Interviewer: The target is a bacterial protein containing a ribbon-helix-helix domain. The site spans helices and neighboring loops, and the binder is an antibody Fv.

Target: MGRSTHFRLMNPLEPHTRNVTIGGNRTSIRLERQFWSGLEEIVTREGVPMNALVSRIRASQRGDGSLSSAVRVFIQAYFFALAHNRRPVVPKGYA

Starting antibody: VH: QVQLVQSGAEVKKPGASVKVSCKASGYTFTHHYMHWVRQAPGQGLEWMGEINPANGDTNYNEKFKSRVTMTRDTSTSTVYMELSSLRSEDTAVYYCARGQLFDALLLWGQGTTVTVSS VL: DIQMTQSPSSLSASVGDRVTITCRASQGSDNDLAWYQQKPGKAPKLLIYSASERQTGVPSRFSGSGSGTDFTFTISSLQPEDIATYYCQQSSGNSYTFGQGTKLEIK

Modelled complex:
Amino acid sequence: MGRSTHFRLMNPLEPHTRNVTIGGNRTSIRLERQFWSGLEEIVTREGVPMNALVSRIRASQRGDGSLSSAVRVFIQAYFFALAHNRRPVVPKGYA
Amino acid sequence: QVQLVQSGAEVKKPGASVKVSCKASGYTFTHHYMHWVRQAPGQGLEWMGEINPANGDTNYNEKFKSRVTMTRDTSTSTVYMELSSLRSEDTAVYYCARGQLFDALLLWGQGTTVTVSS
Amino acid sequence: DIQMTQSPSSLSASVGDRVTITCRASQGSDNDLAWYQQKPGKAPKLLIYSASERQTGVPSRFSGSGSGTDFTFTISSLQPEDIATYYCQQSSGNSYTFGQGTKLEIK
């Protein structure tokens, strides 16, 4: 190793709020930095915008669940599918 | 840059087989399904099947299931489609296309013309 | 198997016209319907996915709508470069199905 790598960890539990547009309306989502990074990686890999992903996740929710929690679950399911050699899927929305 | 590059045009006789290649670059080959779609002259698009490059699992359109074989080589990031027992009706342009999360075909190869003639 | 029926099979319109193409699925499904543009000698190009989501870089004059079995693709103001054949496509079960295509010509 030609160069020492000193990695300074940010607080992984500190949430950050960003606005996304869902159905023409602005919505705030609060996620930890690791989840923002995961979501941005999915956007890059799939060639779809963040608004489209979040909109699909919102549309698939039944009842009053947290959008931030649903987004975290989707991000985990996405990379879990890749790790198991399976196709990642989006939640199905009927209402 | 992200692209799919296919092998060159083929001319075949009825009864022969053809094997078309599709080389992927610019993305993680094993993270996205690859599809094959054909188009006969003057006709529409016809889905032939898909392959998971991570494990080689395939899912074929029933119309082609007895004659088509899709394989991949992860070391060269290449997918292959082989169609056997060729008929004149198999004359078409054959495309590879990469799926995306919403089951749309986002990236397309340039197409490979296969001509079957006696 | 799901069949996709596009209409019309062909149409002729003037620059500036609103153009509407419909796609009907034989069975109800998710709203994972896509629209493609194909110019002669070229591979298809994805325009719309998820029934109404515009792919990055696609002009705003292209739009999609619909759900269930009935889907609509609209060009709000036809441009000369929009001469092409347009296809719908649905994924359902373990198969992908394209409509027959709509050839669009400009008068």
């Amino acid at each position: 190793m030609g160069r020492s790598t000193h990695f300074r960890l940010m607080n992984p539990l500190e949430p950050h709020t960003r606005n996304v547009t869902i159905g023409g309306n602005r919505t705030s989502i609060r996620l930890e930095r690791q989840f923002w990074s995961g979501l941005e990686e999915i956007v890059t890999r799939e060639g779809v915008p963040m608004n489209a992903l979040v909109s699909r996740i919102r549309a698939s929710q039944r009842g009053d669940g947290s959008l931030s929690s649903a987004v975290r679950v989707f991000i985990q399911a996405y990379f879990f599918a890749l790790a198991h050699n399976r196709r990642p899927v989006v939640p199905k929305g009927y209402a | 840059q992200v692209q799919l590059v296919q092998s060159g045009a083929e001319v075949k006789k009825p009864g022969a087989s053809v094997k078309v290649s599709c080389k992927a670059s610019g993305y993680t080959f094993t993270h996205h399904y690859m599809h094959w779609v054909r188009q006969a002259p003057g006709q529409g698009l016809e889905w032939m099947g898909e392959i998971n490059p991570a494990n080689g699992d395939t899912n074929y359109n029933e119309k082609f299931k007895s004659r088509v074989t899709m394989t991949r080589d992860t070391s060269t990031s290449t997918v292959y489609m082989e169609l056997s027992s060729l008929r004149s009706e198999d004359t078409a342009v054959y495309y590879c296309a990469r799926g995306q999360l919403f089951d749309a075909l986002l990236l397309w190869g340039q197409g490979t013309t296969v001509t079957v003639s006696s | 198997d799901i069949q996709m029926t596009q209409s019309p099979s062909s149409l002729s319109a003037s620059v500036g016209d609103r153009v509407t193409i419909t796609c009907r699925a034989s069975q109800g499904s998710d709203n994972d319907l896509a629209w493609y543009q194909q110019k002669p000698g070229k591979a298809p190009k994805l325009l719309i996915y998820s029934a109404s989501e515009r792919q990055t870089g696609v002009p705003s004059r292209f739009s999609g709508s619909g759900s269930g079995t009935d889907f609509t693709f609209t060009i709000s103001s036809l441009q000369p470069e929009d001469i092409a054949t347009y296809y719908c496509q649905q994924s359902s079960g373990n198969s992908y199905t394209f409509g027959q295509g709509t050839k669009l010509e400009i008068k």

How do they meet?

Designer: Every structure and outcome here is computed, and none is measured. H: and L: mark the antibody's heavy and light chains, each numbered sequentially, while target residues have no prefix. CDR-H3 lies against a largely nonpolar patch that includes Val48, Leu53, Phe74 and Val90. Around it, the antibody meets positively charged Arg45, Arg56, Arg87 and Lys92.

Interviewer: What happens with H:leucine 101 to asparagine, H:aspartate 103 to asparagine and L:aspartate 32 to arginine?

Designer: This mutant ranks far lower than the starting design. In CDR-H3, H:Leu101 nestles among Phe74, Tyr78 and Val90, and H:Asp103 forms a salt bridge with Arg87. In CDR-L1, L:Asp32 pairs with Arg56 and Lys92. The mutant has no reliable modelled arrangement, but it makes a greasy side chain polar, removes one negative charge and reverses another. Any of these could hurt.

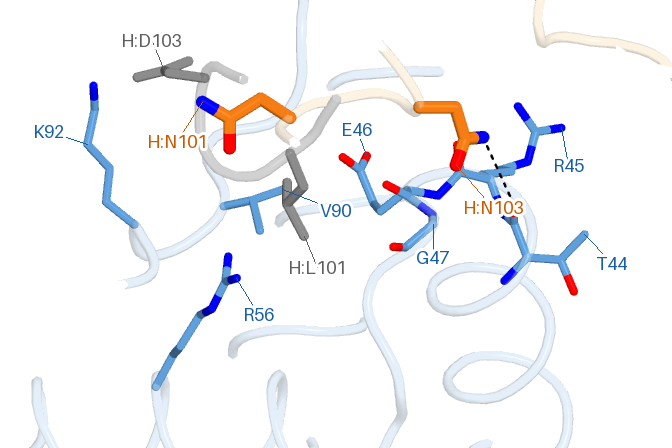
H:leucine 101 to asparagine and H:aspartate 103 to asparagine, with old side chains gray, new ones orange, and target residues including Glu46, Val90 and Lys92 blue. These views use one predicted model apiece and draw its polar contacts as dashes; only those that persist from model to model count as bonds in the text.

Interviewer: And H:histidine 31 to aspartate, H:methionine 34 to isoleucine and H:glutamine 100 to asparagine?

Designer: Together they are predicted to diminish binding. In CDR-H1, H:His31 hydrogen-bonds to Arg45 and rests against Leu82, while H:Met34 has no consistent target contact. H:Gln100 in CDR-H3 only grazes Glu46 and Val48. Aspartate near arginine sounds attractive, but the mutant cannot be placed with confidence, so the cause remains open.

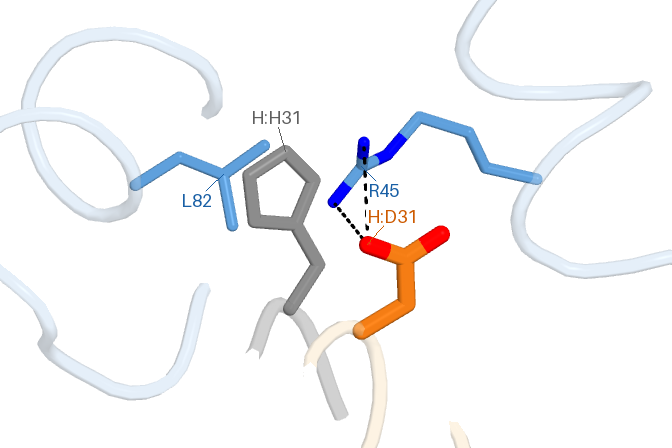
H:histidine 31 to aspartate, with target Arg45 and Leu82.

Interviewer: What about H:histidine 31 to valine alone?

Designer: It ranks about the same, so histidine stays. Valine loses the hydrogen bond but still touches Arg45 and Leu82, which suggests that the bond contributes little.

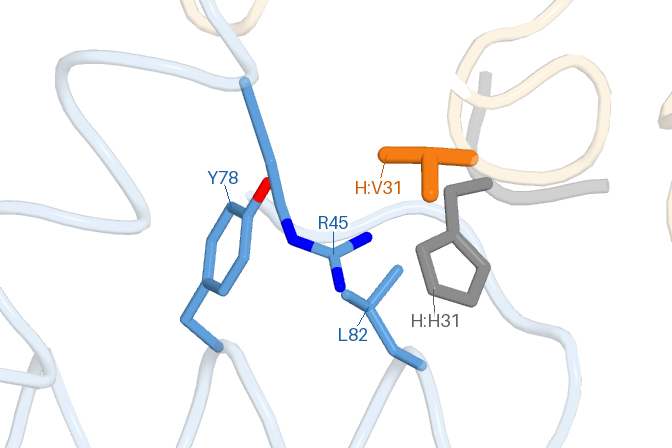
H:histidine 31 to valine, with target Arg45, Tyr78 and Leu82.

Interviewer: How does H:tyrosine 33 to aspartate fare?

Designer: Predicted binding is essentially unchanged, and the mutation is not kept. Either side chain at this CDR-H1 position lies against Arg87, and the aspartate forms no salt bridge in this mutant. Elsewhere, L:Asp30 loses its packing against Lys92.

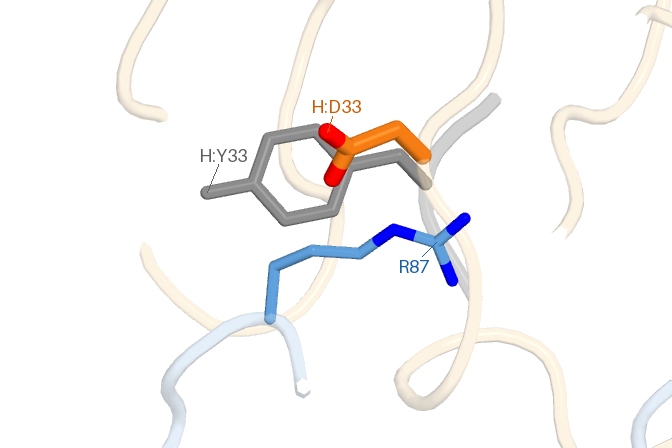
H:tyrosine 33 to aspartate, with target Arg87.

Interviewer: What comes of H:threonine 28 to tryptophan, H:glutamine 100 to tyrosine and L:tyrosine 49 to tryptophan?

Designer: That mutant is much less likely to bind, by the model. H:Thr28 in CDR-H1 has no lasting contact, H:Gln100 is marginal, and the framework residue L:Tyr49 leans on Val48. All three become bulkier, so crowding is plausible, though there is no dependable structure to show it.

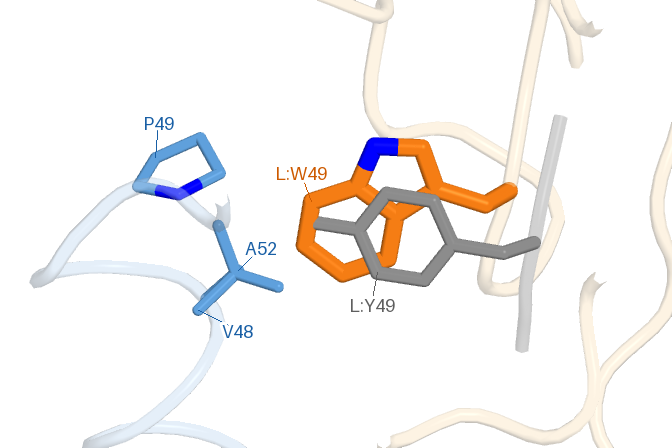
L:tyrosine 49 to tryptophan, with target Val48, Pro49 and Ala52.

Interviewer: And H:phenylalanine 102 to tyrosine with L:threonine 56 to serine?

Designer: This mutant is predicted to bind far worse, and its placement is uncertain. H:Phe102 in CDR-H3 fits against Val48, Leu53, Arg56 and Val90, whereas L:Thr56 in CDR-L2 makes no regular contact. I suspect the added hydroxyl, since burying a polar group without a partner is costly, but the two mutations are not separated.

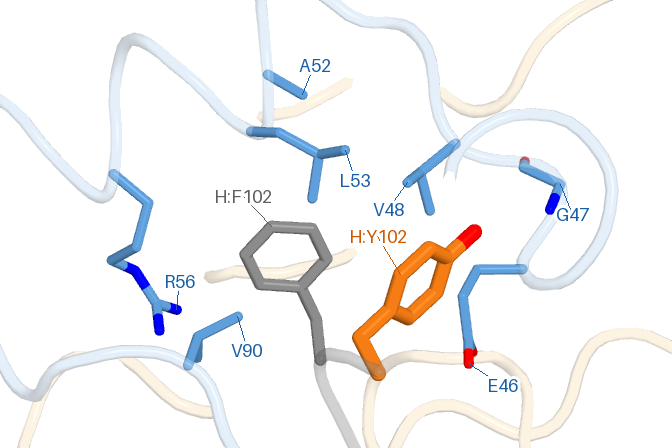
H:phenylalanine 102 to tyrosine, overlaid on the earlier design's pose, with target Val48, Leu53, Arg56 and Val90.

Interviewer: Suppose H:histidine 31 to tyrosine accompanies H:phenylalanine 102 to tyrosine and L:tyrosine 49 to tryptophan?

Designer: The combination ranks far below the starting design, which is still the best design so far. No trustworthy complex emerges. H:Phe102 and L:Tyr49 both touch Val48, so enlarging them may disturb a shared surface, while replacing H:His31 may alter the contact with Arg45. Keeping rings at these positions does not appear sufficient.

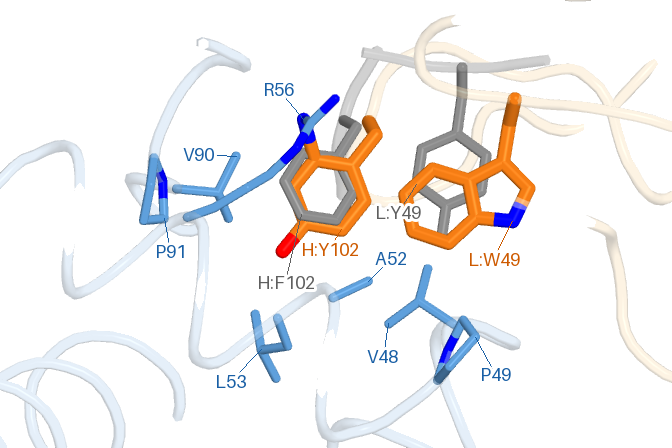
H:phenylalanine 102 to tyrosine and L:tyrosine 49 to tryptophan, with target Val48, Ala52, Leu53 and Arg56.

Interviewer: What of H:threonine 28 to lysine, H:glutamine 100 to proline and H:leucine 101 to arginine?

Designer: The mutant is predicted to bind much more weakly. Its contacts are unresolved, but arginine would bring charge into the nonpolar patch that H:Leu101 occupies. Proline could also distort CDR-H3, and lysine adds positive charge against an already basic site.

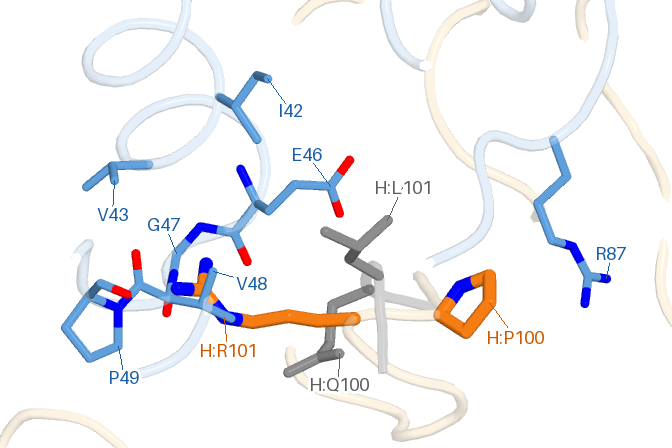
H:leucine 101 to arginine and H:glutamine 100 to proline, overlaid on the earlier design's pose, with target Glu46, Val48 and Arg87.

Interviewer: And L:tyrosine 49 to arginine by itself?

Designer: It ranks lower. Tyrosine offers Val48 a broad ring, and a flexible, charged side chain probably suits that nonpolar neighbor less well. That is an inference, as the model settles on no clear arrangement.

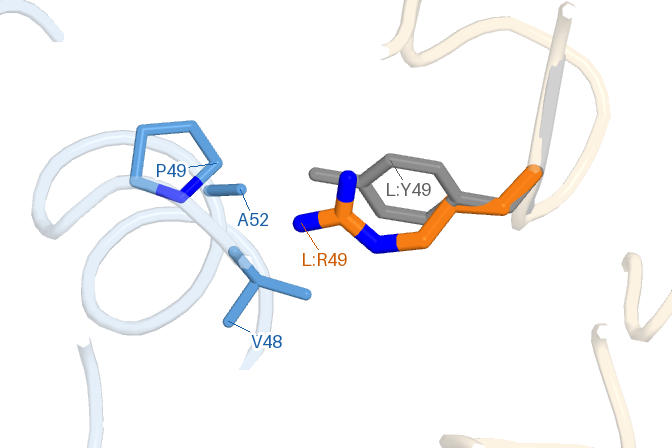
L:tyrosine 49 to arginine, overlaid on the earlier design's pose, with target Val48, Pro49 and Ala52.

Interviewer: What happens with H:asparagine 52 to phenylalanine, H:aspartate 57 to glutamate and H:leucine 106 to glutamine?

Designer: These are predicted to boost binding, and all three carry forward in the best design so far. In CDR-H2, H:Phe52 trades a hydrogen bond to the Asn85 backbone for packing along Asn85, Arg86 and Arg87. H:Glu57, like the aspartate, has no stable contact here. In CDR-H3, leucine only brushes Glu46 and Gly47, whereas H:Gln106 hydrogen-bonds to their backbone.

Both a ring against a loop and an amide beside accessible backbone make chemical sense, but neither can be credited alone. There are losses too: the salt bridge from H:Glu50 to Arg87, and the packing of H:His32 against Arg45 and H:Leu101 against Val89.

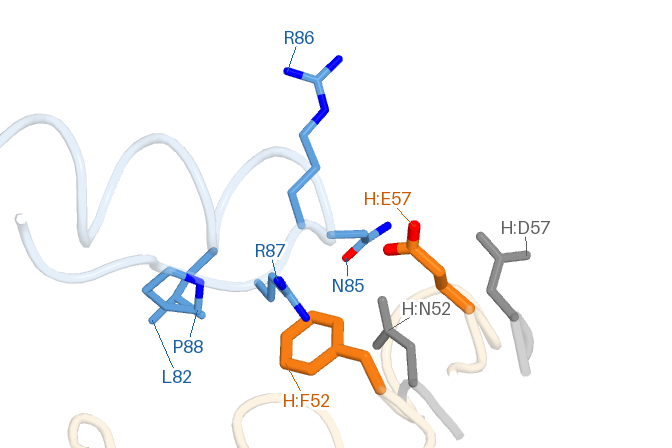
H:asparagine 52 to phenylalanine and H:aspartate 57 to glutamate, with target Asn85, Arg86 and Arg87.

Interviewer: How about H:phenylalanine 52 to tryptophan?

Designer: The ranking hardly moves, so phenylalanine remains. Tryptophan keeps Arg86 and Arg87, reaches Leu82 and Pro88, and hydrogen-bonds to the Asn85 backbone. Additional contacts need not mean tighter predicted binding.

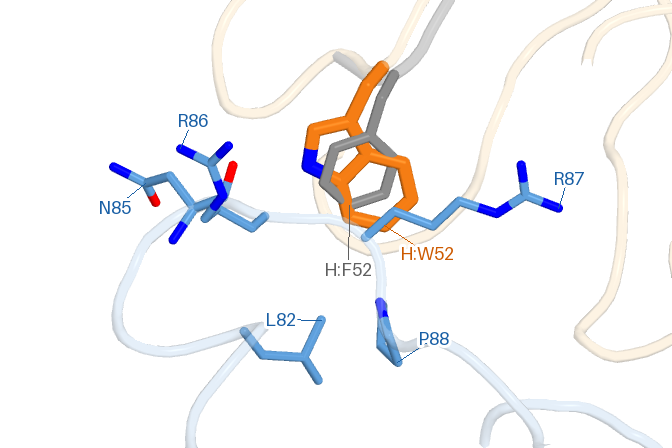
H:phenylalanine 52 to tryptophan, with target Leu82, Asn85, Arg86, Arg87 and Pro88.

Interviewer: And H:leucine 101 to isoleucine with L:aspartate 30 to serine?

Designer: This mutant is predicted to bind more tightly and becomes the best design so far. Isoleucine preserves the hydrogen bond from its backbone to Glu46, and the packing against Glu46, Phe74 and Val90. It also recovers Tyr78 and Val89, which leucine touches in the starting design. In CDR-L1, L:Ser30 still meets Lys92 but gives up the salt bridge. Isoleucine's different branching may fit the patch better, though the serine could also contribute.

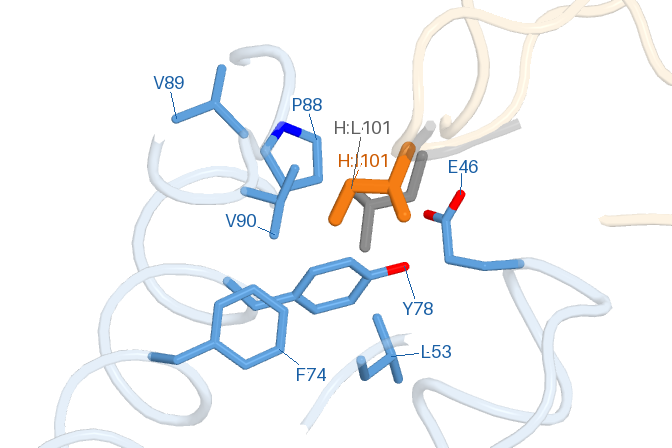
H:leucine 101 to isoleucine, with target Glu46, Phe74, Tyr78, Val89 and Val90.

Interviewer: What about H:histidine 31 to glutamate, H:isoleucine 101 to asparagine and H:glutamine 106 to threonine?

Designer: By the model, that mutant is far less likely to bind, and it has no convincing placement. Asparagine would put a polar amide against Phe74 and Val90, threonine may be too short to reach the Gly47 backbone, and glutamate changes the residue facing Arg45 and Leu82. Every mutant with a polar or charged replacement at H:101 ranks far lower, though each carries other mutations.

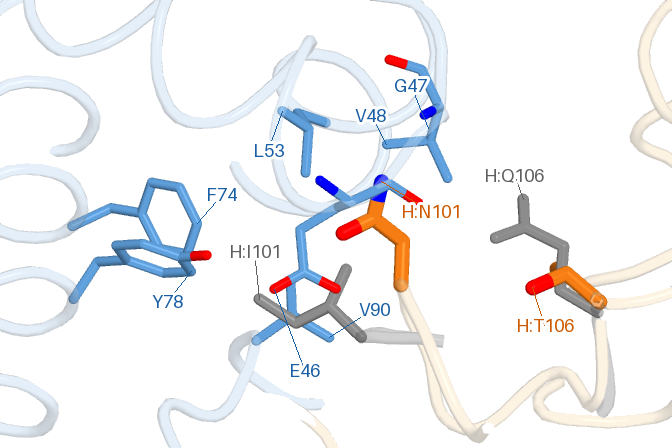
H:isoleucine 101 to asparagine and H:glutamine 106 to threonine, overlaid on the earlier design's pose, with target Glu46, Gly47, Phe74 and Val90.

Interviewer: What does L:glycine 93 to aspartate do?

Designer: It leaves predicted binding about where it is, and is not retained. Neither residue at this CDR-L3 position holds a target contact, so the added charge presumably lacks a partner.

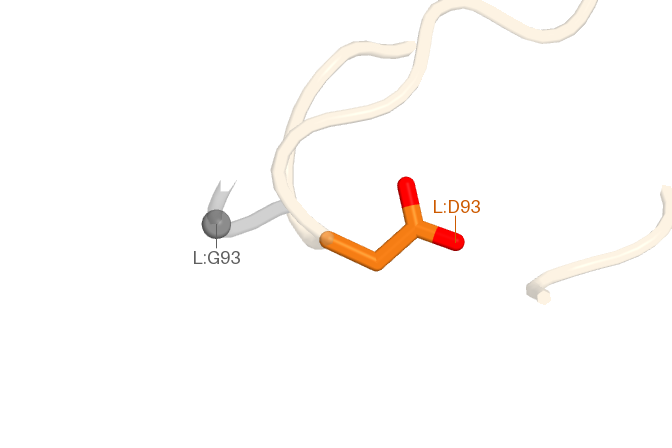
L:glycine 93 to aspartate, with no target residue near enough to draw.

Interviewer: And H:tyrosine 33 to aspartate, on the best design so far?

Designer: Here it is predicted to bind better, and it is kept. Aspartate maintains the packing against Arg87 and now adds a salt bridge, which is absent when the same mutation is made in the starting design. There, H:Glu50 and H:Asp103 already pair with Arg87. With the H:Glu50 bridge gone, the arginine may be freer to take a new partner. A neutral mutation can be worth revisiting once its surroundings change.

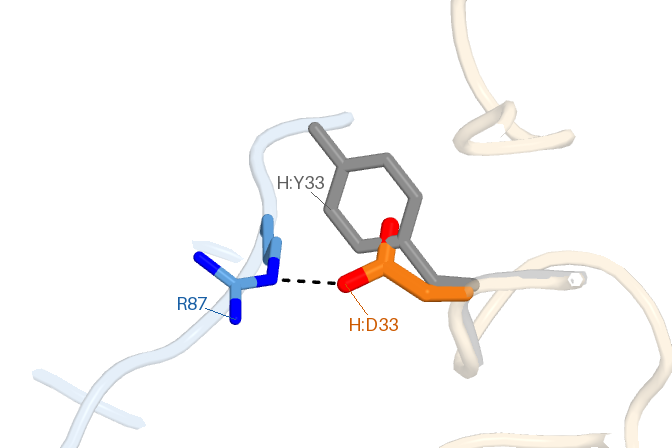
H:tyrosine 33 to aspartate, with target Arg87.

Interviewer: Which design ranks highest overall?

Designer: That one. It carries H:Asp33, H:Phe52, H:Glu57, H:Ile101, H:Gln106 and L:Ser30, and it ranks far higher than the start, with moderate confidence in its predicted interface.

Its sequence: VH: QVQLVQSGAEVKKPGASVKVSCKASGYTFTHHDMHWVRQAPGQGLEWMGEIFPANGETNYNEKFKSRVTMTRDTSTSTVYMELSSLRSEDTAVYYCARGQIFDALQLWGQGTTVTVSS VL: DIQMTQSPSSLSASVGDRVTITCRASQGSSNDLAWYQQKPGKAPKLLIYSASERQTGVPSRFSGSGSGTDFTFTISSLQPEDIATYYCQQSSGNSYTFGQGTKLEIK

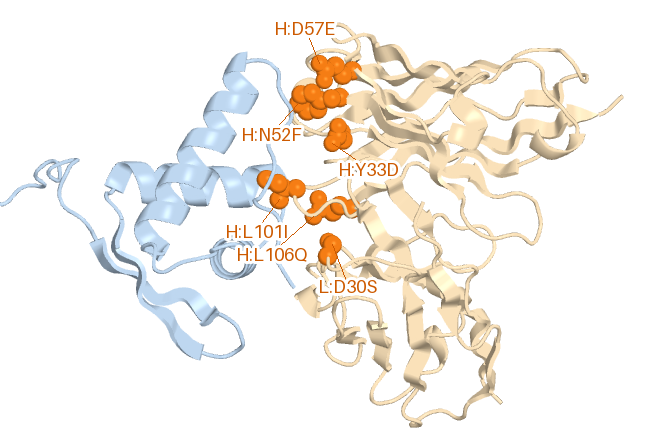
The whole final complex, with the target pale blue, the antibody pale orange and side chains that differ from the start as orange spheres.

Interviewer: So what does this target want from a binder?

Designer: The predictions favor a nonpolar center: H:Ile101 against Phe74, Tyr78, Val89 and Val90, H:Phe102 against Val48 and Leu53, and L:Tyr49 beside Val48. Around it, they favor acidic side chains within reach of basic ones. In the final model, H:Asp33 pairs with Arg87, H:Glu57 with Arg86, H:Asp103 with Lys92, and L:Asp32 with Arg56 and Lys92. An aromatic ring at H:52 and a glutamine at H:106 bonding to the target's backbone also suit the site, although only the gain from H:Asp33 is isolated.

The predictions argue against arginine at L:49. From combined mutations, they also caution against polar side chains at H:101, tyrosine at H:102, tryptophan at L:49 and positive charge facing the target's basic rim.